# Fitting a nanobody to a bacterial carrier domain

How can a binder cover exposed methionine and leucine side chains while also accommodating the acidic groups beside them? That is the problem posed by this largely helical site on a carrier domain-containing protein from the Burkholderia cepacia complex.

Target sequence: MSNDTRDTVRTFLQGLTNRPFIDQEENLFERGLLTSLTAMAVVDWIETTFGFTVEGDDLTQANLGSIRAIAAYIDSRLTGAAPVAAGGNACATNAA

Starting nanobody: EVQLQASGGGLVQAGGSLRLSCAASGSDVSIDRMAWYRQSPGKERELVAKSVVGRLTYADSVKGRFTISNDAAKNTVDLQMNSLKPEDTAVYYCNAAWVEIRGSSFRRSSVWGQGTQVTVSS

A model of the two together, with the target as the first chain:
Amino acid sequence: MSNDTRDTVRTFLQGLTNRPFIDQEENLFERGLLTSLTAMAVVDWIETTFGFTVEGDDLTQANLGSIRAIAAYIDSRLTGAAPVAAGGNACATNAA
Amino acid sequence: EVQLQASGGGLVQAGGSLRLSCAASGSDVSIDRMAWYRQSPGKERELVAKSVVGRLTYADSVKGRFTISNDAAKNTVDLQMNSLKPEDTAVYYCNAAWVEIRGSSFRRSSVWGQGTQVTVSS
């Protein structure tokens, strides 16, 4: 689940920045890949692709500063109080 | 404080053309996203076209007929509407959005312009 989100985010960012590969832990701000211009493109892409609104308080480097952070943020918004494998069986839910 | 002024609406016969213009004023910030929406009576407002950092997106119903473009010298975003149909009749609104980096966070801002009426007669 989070790996699929990471791959989706990586593919988008590599296309946006014209980079052949971006490491999932790379700090996008320090590398100059996430500027005010590209941040708007990332936020718009998230909202369009995943169908939720990025709230003002969520606009932080902690949420948007790397591929891993962006993917984790997306996953948390899509699942809300997301089931966690360590705390229970999330794959056993029968939500349609 | 950013303000948007939309213009260029009017009455046109089917098959005709109009060019809408959205001018941003009152701010030093760069506008990163400009979009045109429209709303017909009894319907929800829908996206017509947007430009996000030069990436263009169009509603399926207007592809090939409408073109969004920037004029950086005038700080405007235009919507060229060709081959107009009666179903394009609506109030057209422009919307602008941008992001500012503030330390370890971002601030997202957006603003709507007032609508401009487009009426296409058969």

Every structure here is computed, and every gain, loss or tie is a calculated estimate rather than a measurement. Numbering runs sequentially along each chain, not by an antibody scheme. Each mutant is made from the best design so far and compared with it. Mutated residues lie in the nanobody's binding loops, CDR1 to CDR3, and the residues they touch are the target's.

## Histidine in place of Asp32

Asp32 in CDR1 rests against the target's Leu37 and Met40. What does histidine do here?

It is predicted to strengthen binding and is carried forward. His32 keeps those neighbors and adds Ser36. A largely neutral ring probably suits this nonpolar patch better than a carboxylate does.

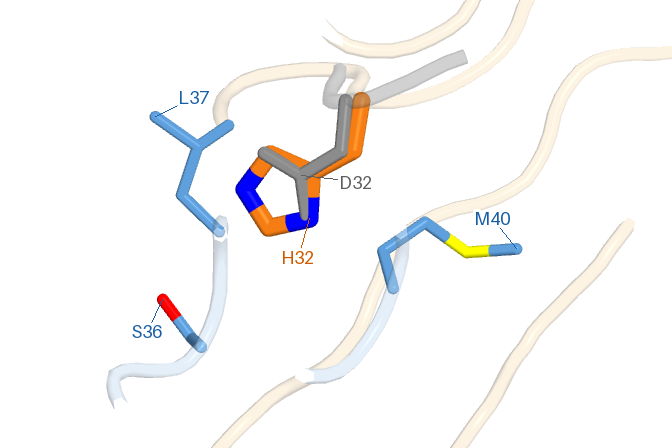
Histidine (orange) in place of Asp32 (gray), with target Ser36, Leu37 and Met40 (blue). Only one of the repeated predictions is pictured each time, with dashes for its possible hydrogen bonds; a bond that most other predictions lack is treated as absent in the text.

## Tyrosine in place of Phe106

Phe106 in CDR3 nestles among target residues including Leu34, Ala39, Leu59 and Leu64. Does adding a hydroxyl matter?

The prediction is about level, so phenylalanine stays. Tyrosine keeps the packing and hydrogen-bonds to the backbone of Leu34, perhaps just repaying the cost of taking its hydroxyl out of water.

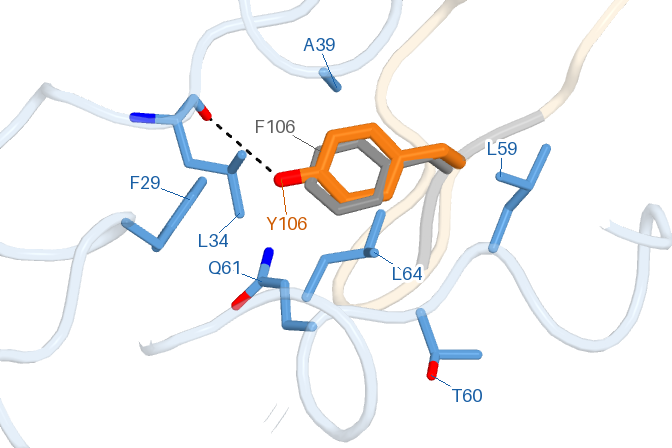
Tyrosine in place of Phe106, with target Leu34, Leu59 and Leu64.

## Leucine in place of Val99

Val99 in CDR3 touches the target's Ser36 and Met40. How does the longer leucine fare?

This mutant comes out ahead in the prediction and becomes the best design so far. Leu99 lies against Ala39 and Met40. Its reach may improve the fit to the helix, even though a few contacts elsewhere in CDR3 disappear.

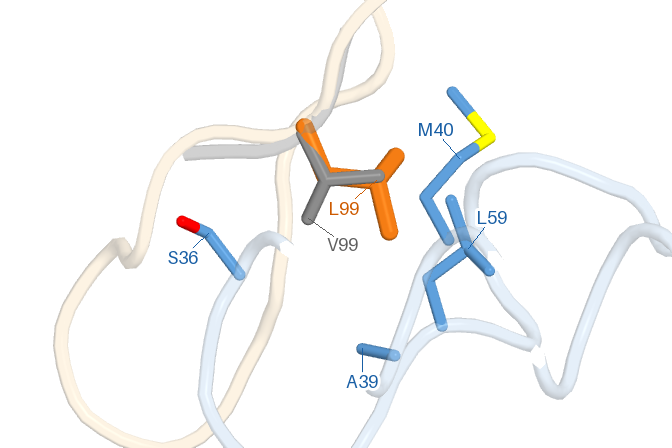
Leucine in place of Val99, with target Ser36, Ala39 and Met40.

## Glutamine in place of Phe106, histidine in place of Arg108

In CDR3, Phe106 contacts the target's Leu34, Ala39 and Leu59, among others, while Arg108 forms a salt bridge with Glu47. What if both change?

The mutant is expected to be a far weaker binder and is dropped. No reliable bound arrangement emerges. Losing a nonpolar ring and a positive charge together is a plausible cause, but their effects cannot be separated.

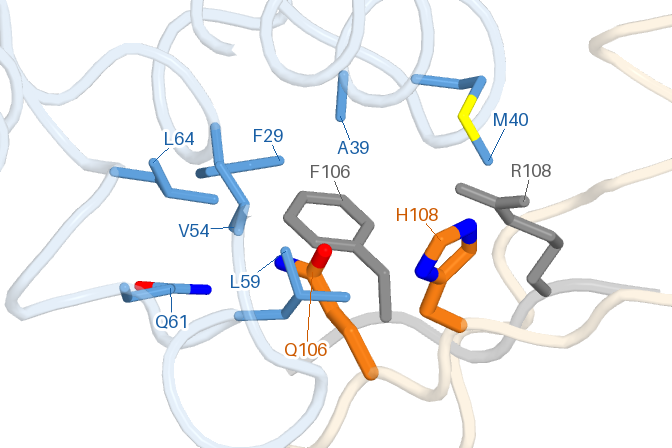
Glutamine in place of Phe106 and histidine in place of Arg108, with target Ala39, Met40 and Leu59.

## Tyrosine in place of Phe106, alongside Leu99

With Leu99 in the binder, Phe106 touches the target's Leu34, Thr35, Ser36, Ala39 and Leu59. How does tyrosine do in this setting?

Predicted binding hardly moves, and phenylalanine remains. Tyrosine again bonds to the Leu34 backbone, and it reaches Leu64 while leaving Thr35 and Ser36. An added hydrogen bond need not bring a net gain.

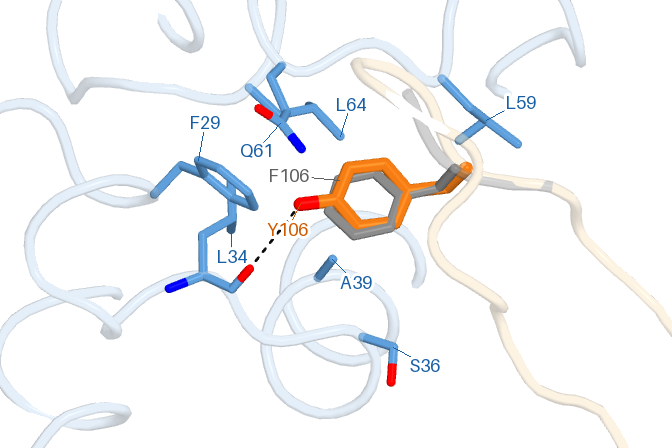
Tyrosine in place of Phe106, with target Leu34, Ser36 and Leu64.

## Asparagine in place of Arg108

Arg108 pairs with the target's Glu47. What follows from a short, neutral amide here?

The mutation is predicted to weaken binding and is not kept. Asn108 only grazes Leu59, and the missing salt bridge is the likely cost.

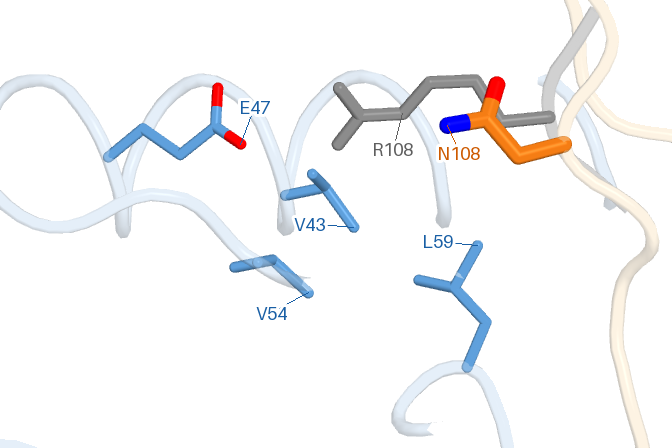
Asparagine in place of Arg108, with target Glu47 and Leu59.

## Alanine in place of Leu99, phenylalanine in place of Ile101

Leu99 covers the target's Ala39 and Met40, while Ile101 just brushes Ser36. What happens when bulk shifts along CDR3?

The mutant falls far behind in the prediction and is discarded. Ala99 retains only Met40, whereas Phe101 spreads over Phe29, Leu34, Thr35 and Ser36. Alanine may leave a gap, or the ring may strain the loop; the pair does not reveal which.

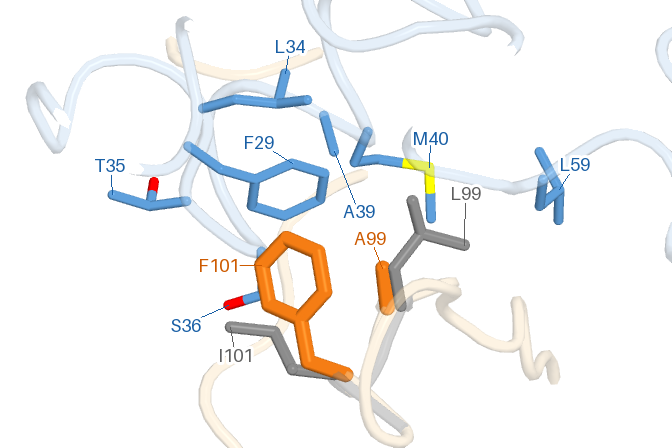
Alanine in place of Leu99 and phenylalanine in place of Ile101, with target Phe29, Ser36 and Met40.

## Lysine in place of Arg33

Arg33 in CDR1 leans on the target's Met40 and forms a salt bridge with Asp44. How does another positive side chain compare?

The two are expected to bind about equally, so arginine stays. Lysine keeps the bridge but loses Met40, suggesting that charge matters more here than packing.

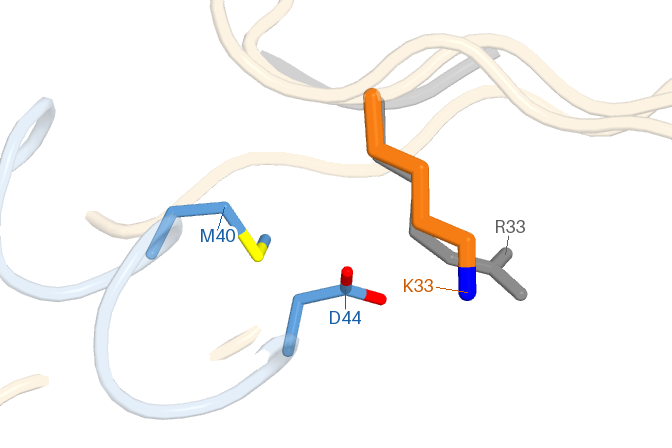
Lysine in place of Arg33, with target Met40 and Asp44.

## Threonine in place of Ser104

Ser104 in CDR3 touches the target's Gln61, and their backbones share a hydrogen bond. What does an extra methyl group change?

It changes little in the prediction and is not adopted. Threonine loses the packing but preserves the backbone bond, probably the more important interaction.

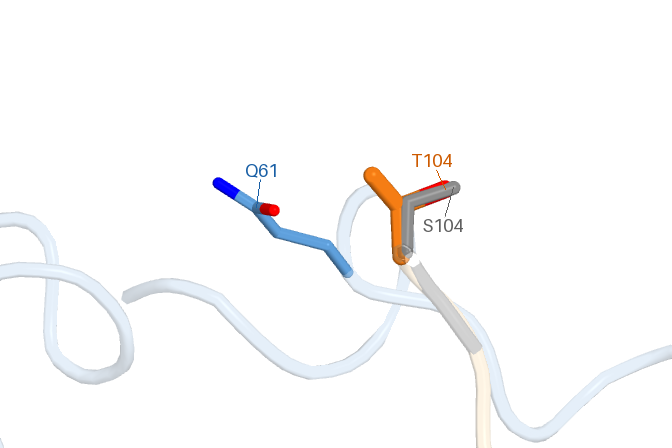
Threonine in place of Ser104, with target Gln61.

## Glutamate in place of Leu99, histidine in place of Arg108

Leu99 sits on the target's Ala39 and Met40, and Arg108 pairs with Glu47. How does this shift in charge play out?

It is predicted to weaken binding greatly, and neither mutation is kept. The nanobody cannot be placed with confidence. An acid facing a nonpolar patch and the removal of Glu47's partner could both contribute.

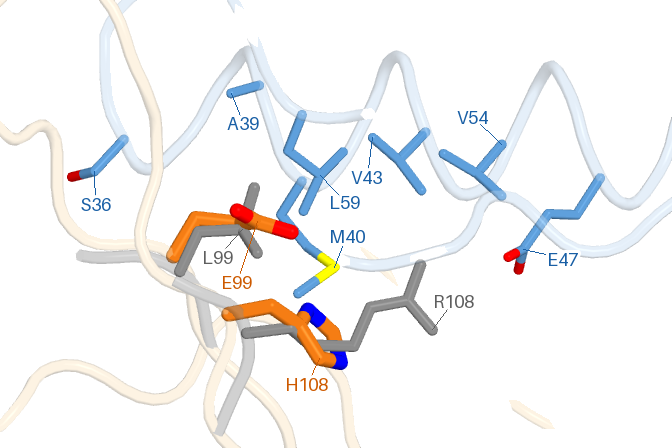
Glutamate in place of Leu99 and histidine in place of Arg108, with target Ala39, Met40 and Glu47.

## Isoleucine in place of Arg55, tyrosine in place of Leu99

Arg55 in CDR2 lies against the target's Phe12, and Leu99 against Ala39 and Met40. What comes of replacing both?

A much weaker binder is expected, so the pair is set aside. Ile55 makes no lasting contact, while Tyr99 adds Ser36, Val43 and Leu59. The ring may crowd the interface, or losing Phe12 may matter; the contacts do not settle it.

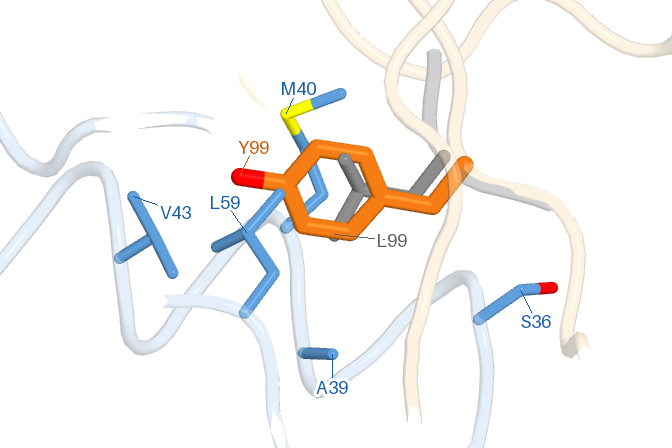
Tyrosine in place of Leu99, with target Ala39, Met40, Val43 and Leu59.

## Tyrosine in place of Arg33

Arg33 meets both Met40 and Asp44 on the target. How does an aromatic side chain serve here?

It comes out behind in the prediction, and arginine is retained. Tyrosine touches both residues but cannot form a salt bridge, which probably explains why it fares worse than lysine did.

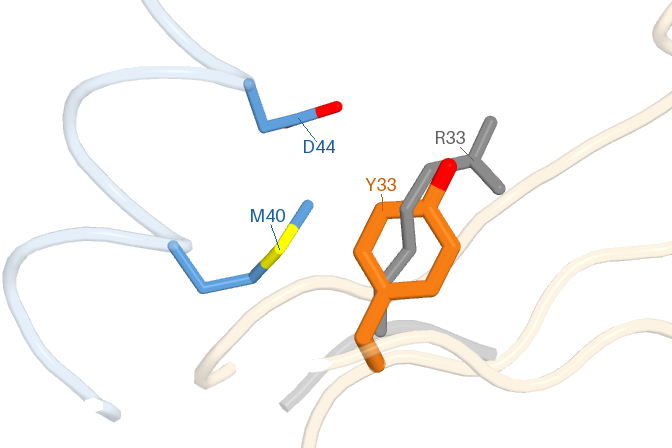
Tyrosine in place of Arg33, with target Met40 and Asp44 and the old binder laid onto the new pose.

## Isoleucines in place of Val52 and Val53

In CDR2, Val52 contacts the target's Met40 and Asp44, and Val53 contacts Leu37 and Ala41. What if each grows by a carbon?

The mutant is expected to be a stronger binder, and both mutations are carried forward. Ile52 adds Ala41, while Ile53 keeps the same partners. Fuller packing along the helix is the likely reason, though neither mutation can be credited alone.

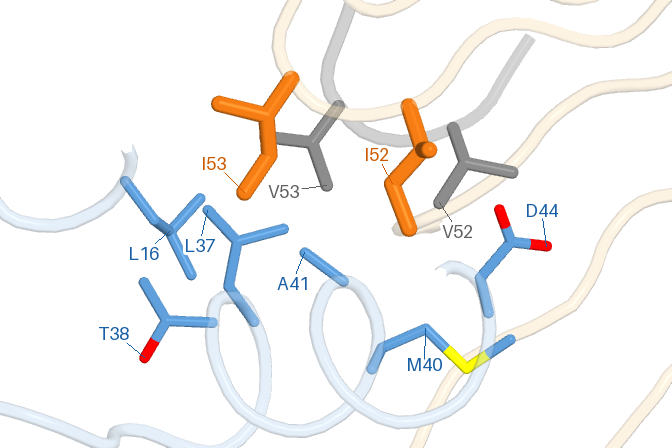
Isoleucines in place of Val52 and Val53, with target Leu37, Met40, Ala41 and Asp44.

## Lysine in place of Arg108

Arg108 still pairs with the target's Glu47. Does the kind of positive group matter?

The prediction is essentially a tie, leaving arginine in place. Lysine maintains the salt bridge and touches Met40, so either long, positive side chain appears to serve.

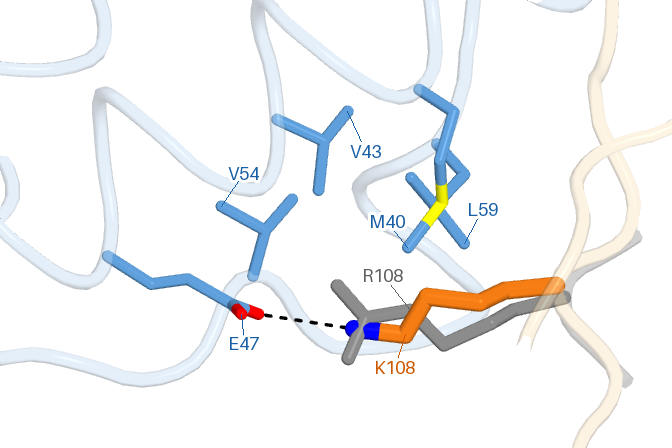
Lysine in place of Arg108, with target Met40 and Glu47.

## Proline in place of Ser104

Ser104 holds the target's Gln61 through a backbone hydrogen bond. What is the effect of proline's rigid ring?

Proline is predicted to strengthen binding and joins the best design so far. The backbone bond survives. The binder's Phe106 exchanges Ala39 for Thr60 and Gln61, and its Arg108 gains Met40. Unlike threonine, proline may hold the loop in a shape suited to the target.

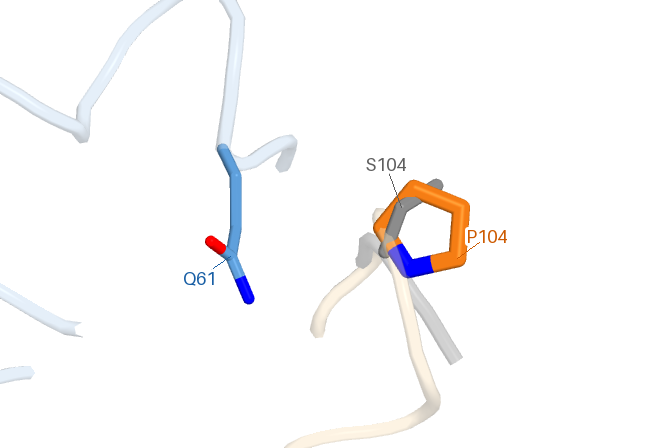
Proline in place of Ser104, with target Gln61.

## Tyrosine in place of Arg33, alongside Ile52, Ile53 and Pro104

Arg33 continues to touch the target's Met40 and pair with Asp44. How does tyrosine fare now that the other loops have changed?

It comes out far behind in the prediction and is dropped. Tyr33 touches both residues without a salt bridge. The binder's His32 also loses Ser36 and Met40, and its Lys50 loses a hydrogen bond to Thr48. This wider disturbance may explain the larger penalty.

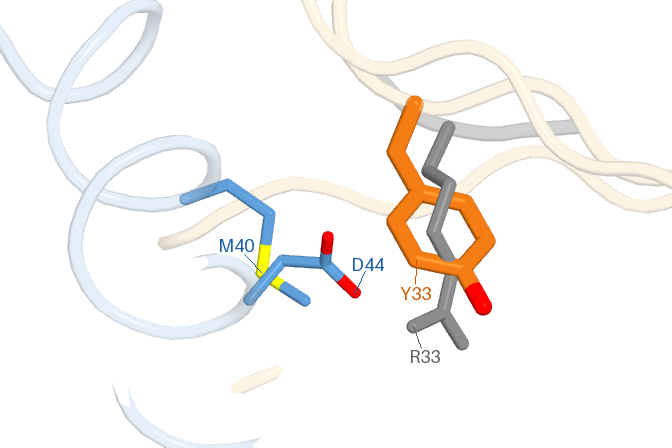
Tyrosine in place of Arg33, with target Met40 and Asp44.

## Phenylalanine in place of Arg108

Arg108 now touches the target's Met40, pairs with Glu47 and hydrogen-bonds to the Val54 backbone. What does a nonpolar ring do here?

The mutant is expected to be a weaker binder and is not kept. Only the Met40 contact remains, and it apparently cannot make up for the lost polar interactions.

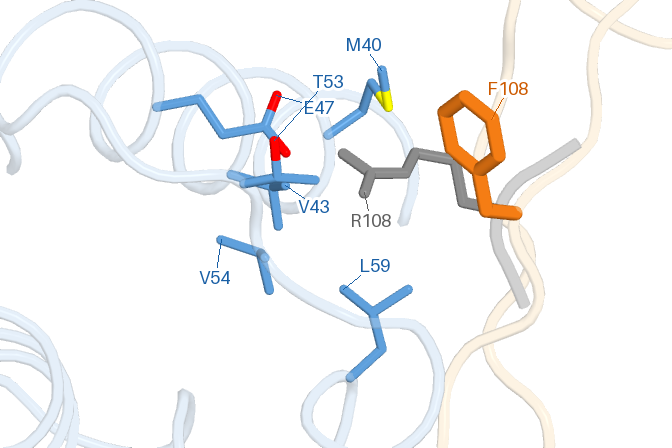
Phenylalanine in place of Arg108, with target Met40, Glu47 and Val54.

## Phenylalanine in place of Arg55

Arg55 rests on the target's Phe12. What happens when one ring meets another?

Predicted binding is much the same, so arginine stays. Phe55 touches both Phe12 and Leu16, suggesting that this position gains little from extra packing and does not require a charge.

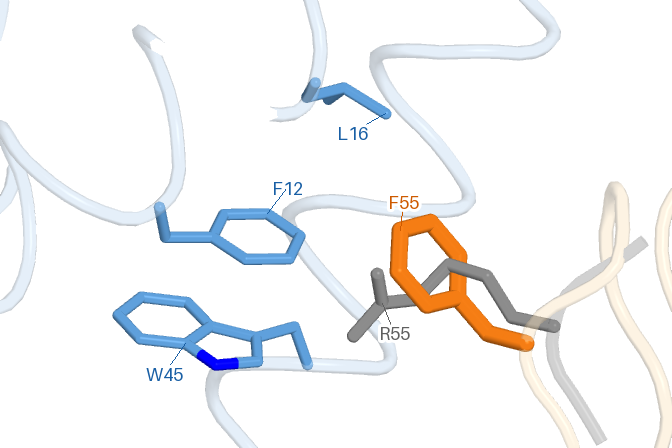
Phenylalanine in place of Arg55, with target Phe12, Leu16 and Trp45.

## Leucine in place of Phe106

Phe106 lies among the target's Phe29, Leu59, Thr60, Gln61 and Leu64. How does a smaller, aliphatic side chain compare?

It comes out about even in the prediction and is not adopted. Leu106 keeps Phe29, Leu59 and a backbone hydrogen bond to Leu59, while the binder's Ile101 gains Thr35. An aromatic ring seems unnecessary here.

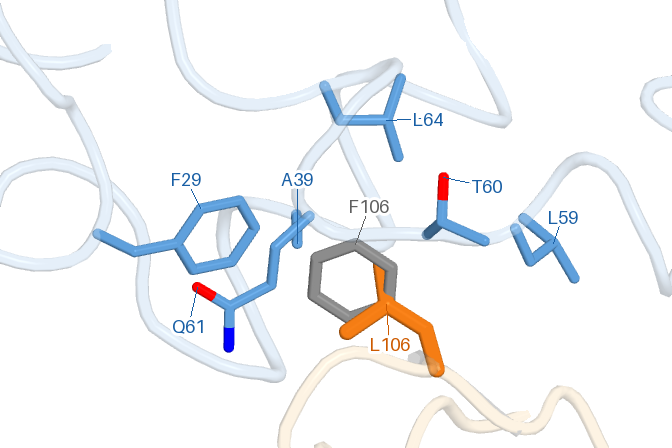
Leucine in place of Phe106, with target Phe29, Leu59 and Leu64.

## The resulting design

The best design overall has histidine in place of Asp32, isoleucines in place of Val52 and Val53, leucine in place of Val99 and proline in place of Ser104. It is expected to be a far stronger binder than the starting nanobody, and its interface is modelled with confidence.

Final sequence: EVQLQASGGGLVQAGGSLRLSCAASGSDVSIHRMAWYRQSPGKERELVAKSIIGRLTYADSVKGRFTISNDAAKNTVDLQMNSLKPEDTAVYYCNAAWLEIRGPSFRRSSVWGQGTQVTVSS

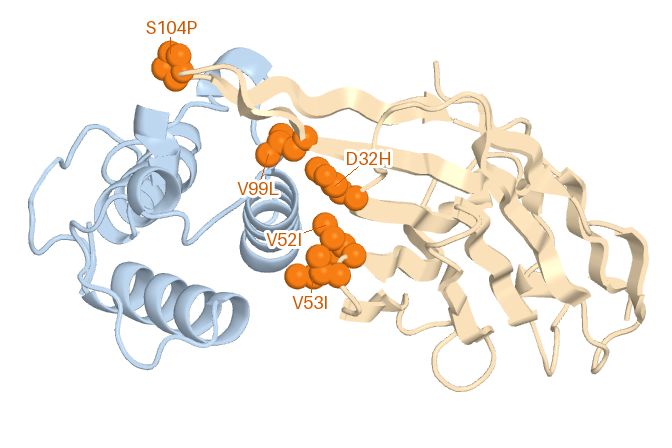
The final complex, with the target pale blue, the binder pale orange and the side chains that differ from the start as orange spheres.

## What this target wants

The predictions favor moderately sized, uncharged side chains along the target helix from Ser36 to Ala41: histidine at binder position 32, isoleucines at 52 and 53, and leucine at 99. Beside this patch, they favor arginine or lysine at binder positions 33 and 108, facing the target's Asp44 and Glu47. The binder's Lys50 also pairs with Asp44 but is never varied.

Against the target's Leu59 and Gln61, the preferred CDR3 makes backbone hydrogen bonds, with proline at 104 and phenylalanine, tyrosine or leucine at 106.

The predictions argue against removing the positive charge at binder position 33 or 108. Alanine, glutamate or tyrosine at 99 and glutamine at 106 also look risky, though each appears only alongside another mutation. Extra contacts alone do not ensure stronger predicted binding.